Shaping a nanobody against a dirigent-like protein

Our target is a dirigent-like protein from Streptomycetaceae: MIKAHSRGLGLRAASACAAAAMLAVGLGAATPAVAQDRGHGGHGRGEYTVAVALVEQPPVFGDPNSMKPGDVLLFEEPAVDPGDGHQIGDSLTRVQLLEGGSYLLDCTVRLADGNLVFSGGEEFAHMEHSTFAVTGGTERFSGAHGQVDITLTTINGAASDLLTFHLRR

Our starting binder is this nanobody: QVKLEESGGGLVQAGRSLRLSCAASEHLDSLNMMGWFRQAPGKERESVAVILISSDITSYADSVKGRFTISRDNAKKTLYLQMNSLKPEDTAVYYCAARSRTDSSSMSWGQGTQVTVSS

The predicted pose of the binder on its target:
Amino acid sequence: MIKAHSRGLGLRAASACAAAAMLAVGLGAATPAVAQDRGHGGHGRGEYTVAVALVEQPPVFGDPNSMKPGDVLLFEEPAVDPGDGHQIGDSLTRVQLLEGGSYLLDCTVRLADGNLVFSGGEEFAHMEHSTFAVTGGTERFSGAHGQVDITLTTINGAASDLLTFHLRR
Amino acid sequence: QVKLEESGGGLVQAGRSLRLSCAASEHLDSLNMMGWFRQAPGKERESVAVILISSDITSYADSVKGRFTISRDNAKKTLYLQMNSLKPEDTAVYYCAARSRTDSSSMSWGQGTQVTVSS
Repeated sequence: MIKAHSRGLGLRAASACAAAAMLAVGLGAATPAVAQDRGHGGHGRGEYTVAVALVEQPPVFGDPNSMKPGDVLLFEEPAVDPGDGHQIGDSLTRVQLLEGGSYLLDCTVRLADGNLVFSGGEEFAHMEHSTFAVTGGTERFSGAHGQVDITLTTINGAASDLLTFHLRR
Repeated sequence: QVKLEESGGGLVQAGRSLRLSCAASEHLDSLNMMGWFRQAPGKERESVAVILISSDITSYADSVKGRFTISRDNAKKTLYLQMNSLKPEDTAVYYCAARSRTDSSSMSWGQGTQVTVSS
């Protein structure tokens, strides 16, 4: 088999989540930040992690192949369990392009037991690993805050964004 | 499927400059995005510079801002990376990558060109 060597880890194409519709890719570089979970793995600190994958879809509004500063892309994407790929919810995302290689993002992930909301600005050059502030949640996630790391993955052959929420209550 | 071929790498003293070239098999306007990525020994590949083809908007890794410049020449179907004020930490294999406008689900990658910066 051609290229059956070590693997194409981390070199996968961008997903259509938000920034990904014109972008690409994030790295799991904030492991120190995760390892910085209060310097001790967050034992007994009420910290917890939620992982969700968003399956890439074309935007429902906007043209990712013809973007100018100020332009907006809107996405509706399935949210799936990263381990087995079964759908556990969906997501709504807005991406707005800025001059200078940055963009603004808002995303709501809607799960059966509550929503998680994150937002912020990021750079296209961070496409292999993006980080955003968790601005809130509903129901089970009411009062949640922290950050989300977004990296690329593939779920059952479909390009996806892996969202790793690092939360506190 | 666009084919990409990098050139211009080599051994260079710190403080000096190099220009990398990436020749594409298609007109660049058929692409959505192009970029330069690098991988140093024992490290994960990282993005260095990205250009959105339709708008010429560029983005750079923090470690290279002000020193590296991405540019393109449509007539020559070529993407460039001008690397100034090179440092030993810029030592890596540099890859060119592109995403097609019509098949945006995957990136095409070049074979890479070695850049080694000696102190």

The nanobody's CDR1 and CDR3 meet the target around M22, L23, P64 and N65, while CDR2 and the framework lie against P69, L97, G101 and the loop from F124 to E128. Numbering is sequential along each chain, with no antibody scheme. All structures and binding verdicts here are predictions from a modeled interface, not measurements. Each round swaps nanobody residues in the baseline, the best design so far.

We begin with S54→N/S55→H/R101→L. Both serines graze target M67, and R101 packs and hydrogen-bonds with target N65. Predicted affinity decreases sharply, and the model cannot place the binder reliably. Leucine's lack of a polar side chain may matter, but the three swaps cannot be separated.

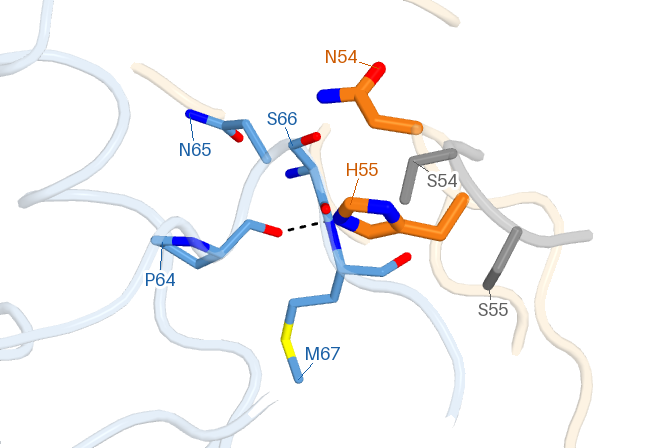
S54→N and S55→H near target P64 to M67, with old side chains gray, new ones orange and target residues blue. Each close-up shows one of several predicted models, with close polar atoms joined by dashes; the discussion ignores those that don't recur across predictions.

Round two is R99→V/S104→E/M107→S, all in CDR3. R99 hydrogen-bonds to the backbone of target A21 and M22; the other two have no steady partner. Predicted affinity increases, and this becomes the baseline. In a shifted pose, V99 packs against target A13, E104 hydrogen-bonds to target N65, and S107 brushes target A24. A compact, nonpolar residue plausibly suits this alanine-rich region, though credit is shared.

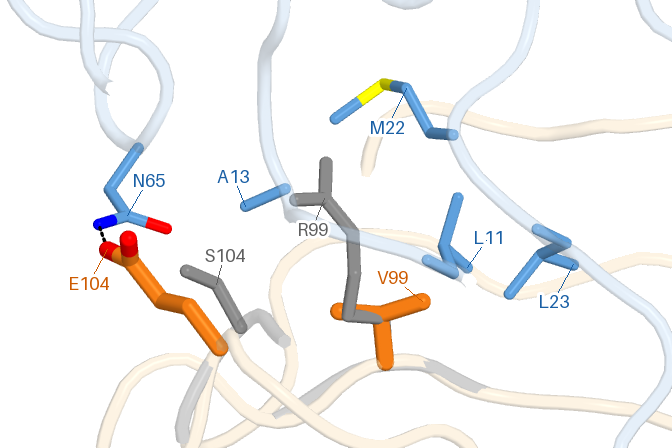
R99→V and S104→E near target A13, M22, L23 and N65, with the old binder laid onto the new pose.

Next comes S59→T/S106→L. S59 nestles against target G101, F124 and A125, hydrogen-bonding to their backbone, while S106 has no stable contact. The variant is far less likely to bind, by the model, and has no convincing pose. Threonine keeps the hydroxyl, so its extra methyl may crowd the site, although the leucine could also be responsible.

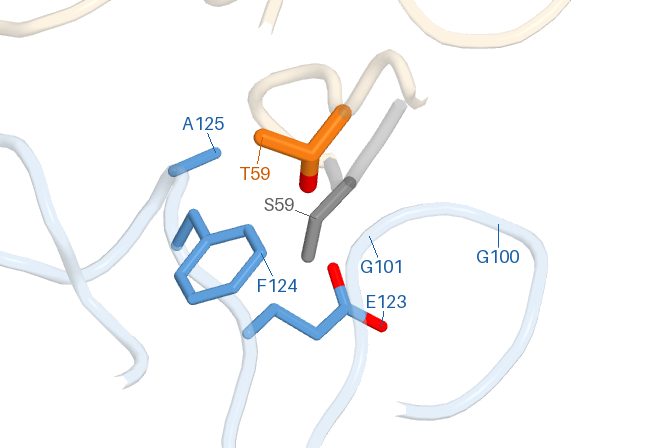
S59→T beside target G101, F124 and A125.

Now take S54→G/E104→D. S54 lightly touches target N65 to M67, and E104 bonds to target N65. This is a poorer predicted binder. D104 only grazes target R12, G54 only grazes target N65, and binder N32, V50 and L52 each lose a contact. Aspartate may be too short to reach glutamate's partner, or glycine may loosen CDR2.

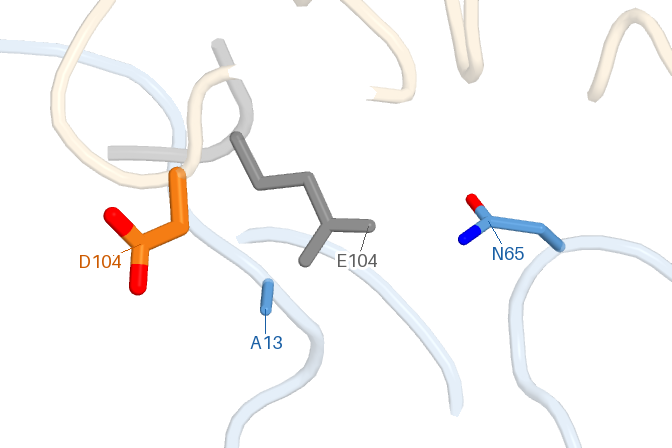
E104→D near target A13 and N65.

Round five tries G35→S/S54→D. G35 has no steady target contact, and S54 still skims the target's N65 loop. Predicted affinity decreases. D54 forms a salt bridge with target K68 and S35 brushes target L11, but the pose moves and binder V50 leaves target F124 and M127. The new charge pair apparently cannot pay for the lost hydrophobic packing.

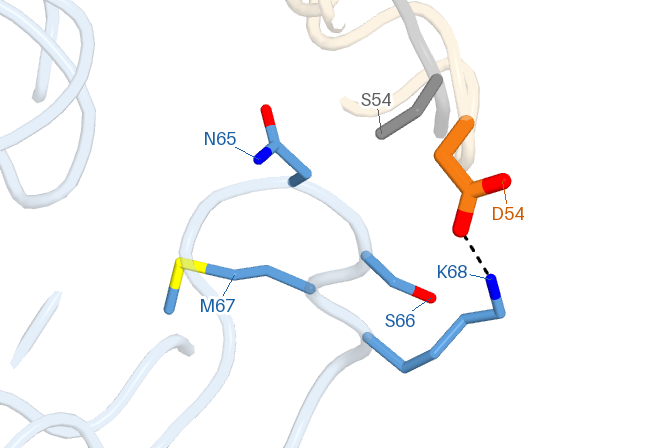
S54→D beside target N65 to K68.

Then we have N32→R alone. The asparagine hydrogen-bonds to target N65 and the backbone of target P64. The result is a better predicted binder, and our new baseline. R32 keeps a bond to N65 and packs on P64, and binder S54 gains a bond to target M67's backbone, though some framework packing is lost. Arginine's long stem and polar tip probably let it pack and bond at once.

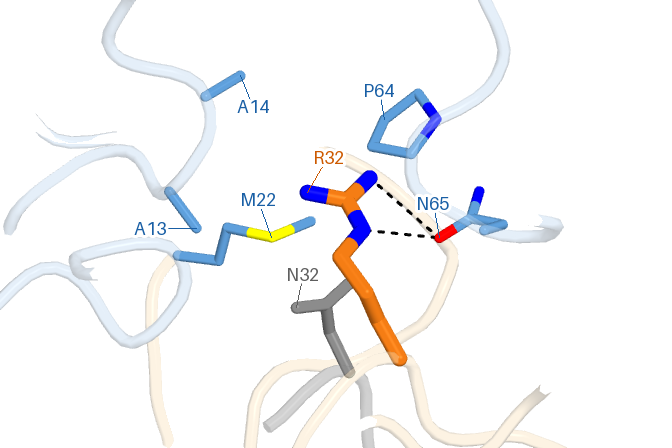
N32→R near target M22, P64 and N65.

Round seven pairs R32→F/I57→V. R32 holds target P64 and N65, and I57 rests on target P69 and L97. Predicted affinity decreases steeply, with no trustworthy pose. Phenylalanine cannot supply arginine's hydrogen bond and valine offers less packing surface, so either could contribute.

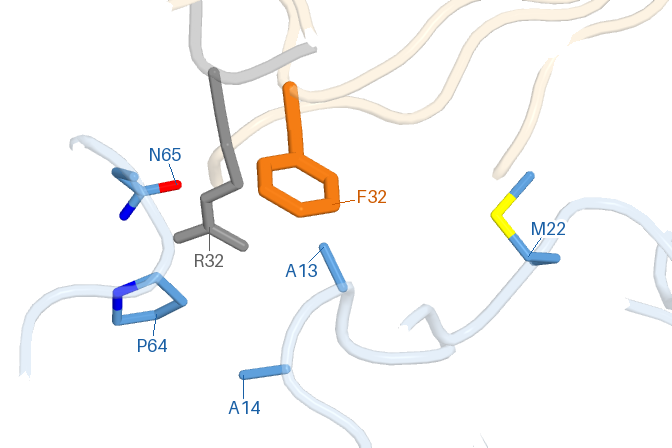
R32→F near target M22, P64 and N65.

Next, S59→R replaces the serine bonded to the backbone of target G101 and A125. The model finds this design much less likely to bind and settles on no pose. This single swap implicates position 59 directly: arginine probably cannot fit where serine sits so close to the target's main chain.

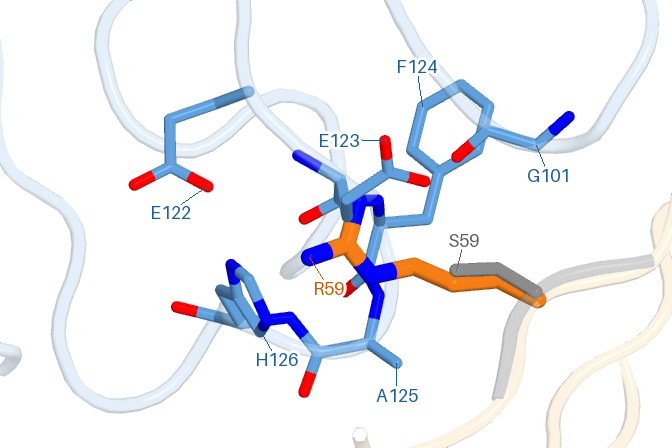
S59→R near target G101, F124 and A125, with the variant laid onto the earlier pose.

S100→Y changes a serine that only brushes target N65. Predicted affinity is essentially unchanged, so we keep the baseline. The tyrosine finds no steady partner; binder S47 gains a bond to target E128, while binder V99 loses target A13. Position 100 seems to tolerate a ring because it lies clear of the target.

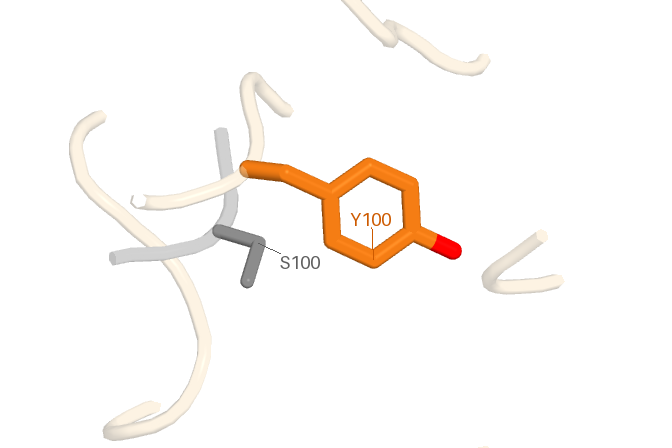
S100→Y, with no target residue close enough to be drawn.

Round ten is V99→R, restoring the starting residue where valine packs on target A13, M22 and L23. This is a far poorer predicted binder, without a dependable pose. The hydrophobic patch seems to prefer valine in this background, which suggests that valine contributed in round two.

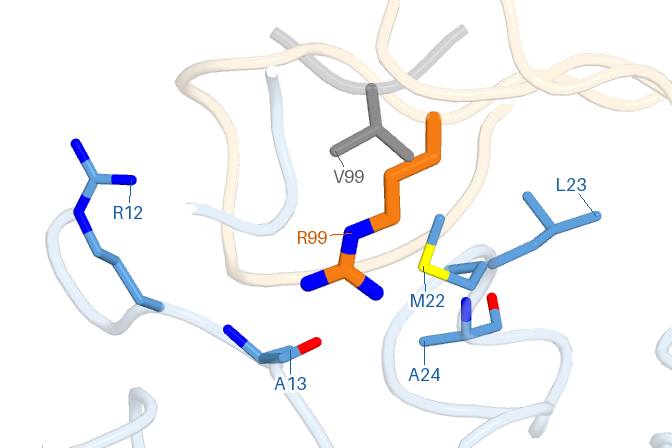
V99→R near target A13, M22 and L23.

Now consider S100→F/R101→Q. S100 is at the edge of the interface, and R101 packs on target N65, bonding through both its backbone and its side chain. Predicted affinity increases, and both swaps enter the baseline. Q101 keeps the packing and the bond from its own backbone, while F100 has no steady contact. The pose shifts: binder M33 trades target M22 for M127, F37 regains target E128, L52 reaches target L23, and V99 leaves target A13. The benefit may come from this reseating, and neither swap can claim it alone.

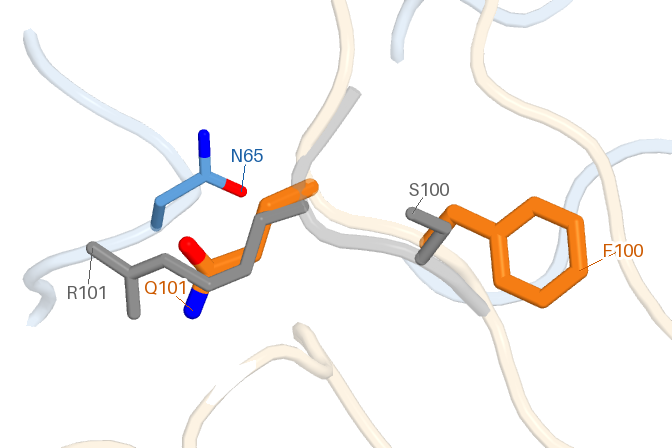
S100→F and R101→Q with target N65, the old binder laid onto the new pose.

Round twelve brings L52→Y/S55→Y. L52 sits among target L23, L97 and F124, and S55 bonds to target M67's backbone. The design is much less likely to bind, by the model, and its placement is uncertain. Two bulky rings probably overfill this closely fitted surface.

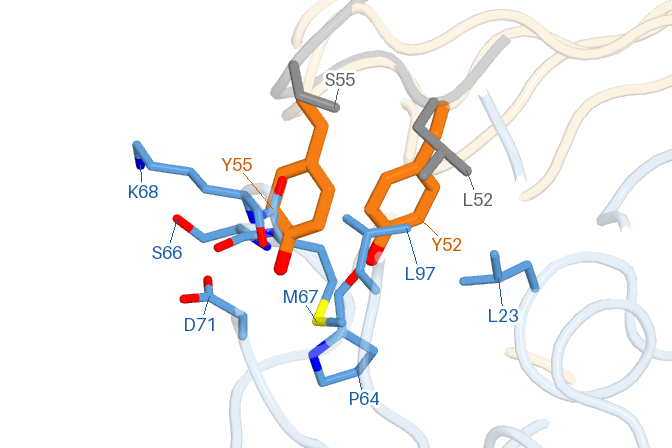
L52→Y and S55→Y near target L23, M67 and L97, with the variant laid onto the earlier pose.

We turn to R32→G/S54→N/D103→N. R32 now spans target M22, L23, P64 and N65; S54 bonds to target M67's backbone; D103 grazes target G10. Predicted affinity decreases greatly. In the altered pose, G32 scarcely reaches target N65, N54 bonds to that residue's backbone, and N103 has no steady partner. Binder F100 picks up target P64, but L52 and Q101 lose packing. Removing arginine's bridge between two target segments is a likely contributor.

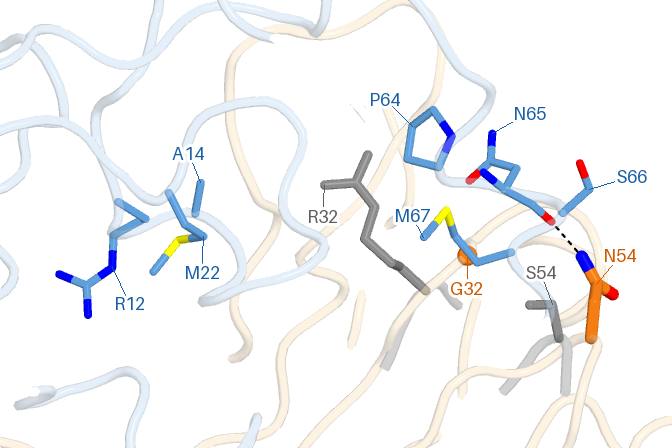
R32→G and S54→N near target M22 and P64 to M67.

S59→M again replaces the serine tucked against target G101, F124 and A125. We get a much poorer predicted binder with no reliable pose. Methionine is uncharged, so charge alone is unlikely to explain arginine's result; both are long and lack serine's hydroxyl.

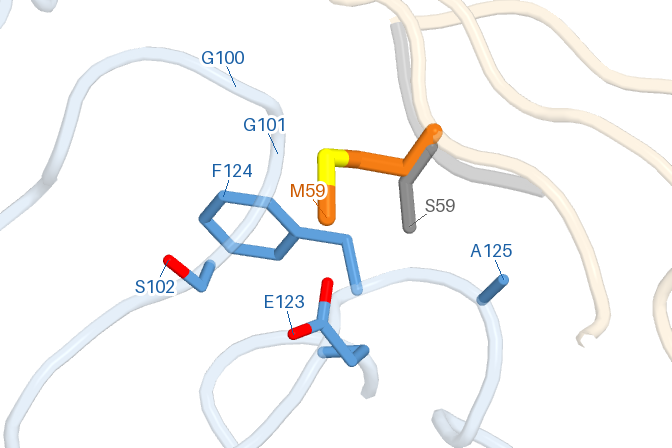
S59→M near target G101, F124 and A125, with the variant laid onto the earlier pose.

In I57→K/S59→G, we change the isoleucine on target P69 and L97 along with that same serine. Predicted affinity decreases heavily, and no clear pose emerges. Lysine brings charge to a nonpolar patch, and glycine offers no side-chain hydrogen bond. Either could be costly.

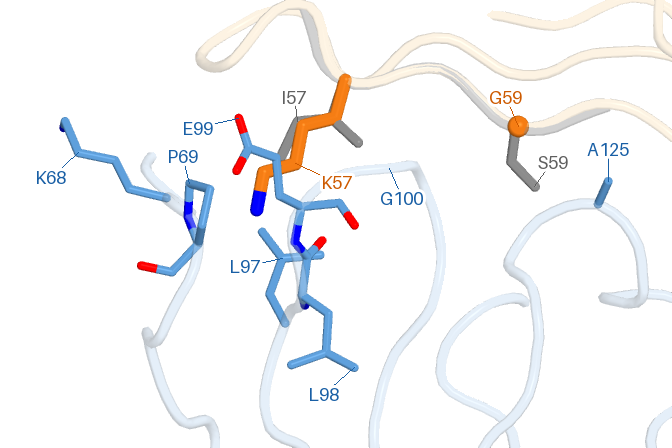
I57→K and S59→G near target P69, L97 and A125, with the variant laid onto the earlier pose.

Round sixteen combines S54→Y/I57→L/D103→R. S54 bonds to target M67, I57 covers target P69 and L97, and D103 skims target G10. By the model, binding becomes far less likely. The pose slides: Y54 packs on target S66, L57 on target L97, E99 and G101, and R103 finds no steady partner. Binder F37 gains target L23, but R45 loses its salt bridge to target E128, and V50 and L52 lose packing. The new contacts apparently cannot replace the old ones.

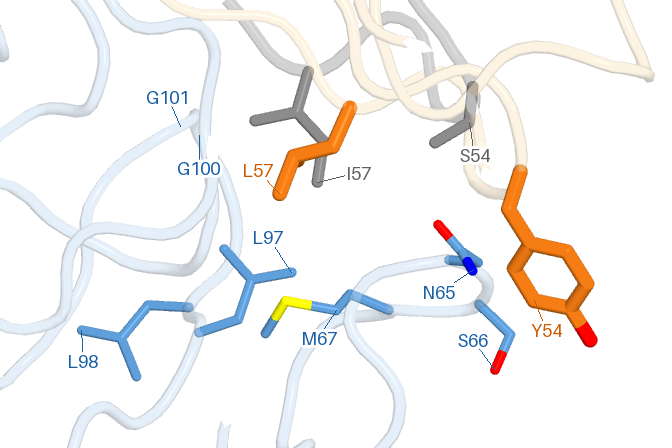
S54→Y and I57→L near target S66, M67, L97 and G101.

The best design overall comes from round eleven and carries N32→R/R99→V/S100→F/R101→Q/S104→E/M107→S. It is a far better predicted binder than the start, though the model is only moderately confident of its interface.

Here is its sequence: QVKLEESGGGLVQAGRSLRLSCAASEHLDSLRMMGWFRQAPGKERESVAVILISSDITSYADSVKGRFTISRDNAKKTLYLQMNSLKPEDTAVYYCAAVFQTDESSSSWGQGTQVTVSS

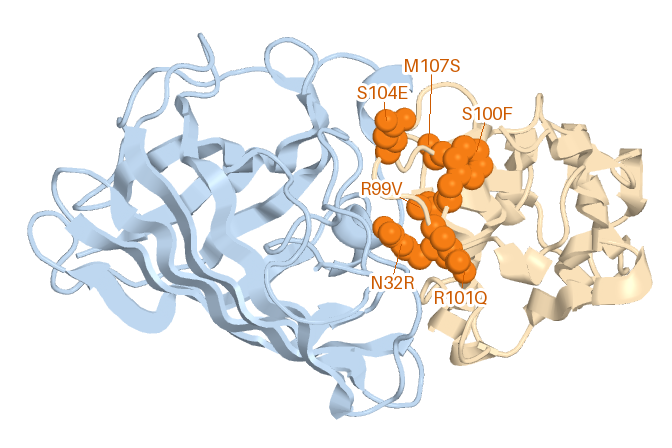
The final complex, target pale blue and binder pale orange, with side chains that differ from the start as orange spheres.

So what does this target want? The predictions favor a long, hydrogen-bonding arginine at binder position 32, linking target M22 and L23 to P64 and N65, and a compact hydrophobe at 99, by target L23 and A24. Position 101 holds target N65 through packing and a backbone bond, and position 100 tolerates aromatic rings.

They also favor keeping the binder's M33, F37, V50, L52 and I57 as a hydrophobic surface against target L23, P69, L97, F124 and M127, with binder R45 paired to target E128. Small serines at 54, 55 and 59 suit the target's exposed backbone, and the evidence is clearest at 59. The modeling argues against long side chains at 59 and a return to arginine at 99. Less directly, it cautions against bulky rings in CDR2 and against gaining a polar contact at the expense of hydrophobic packing.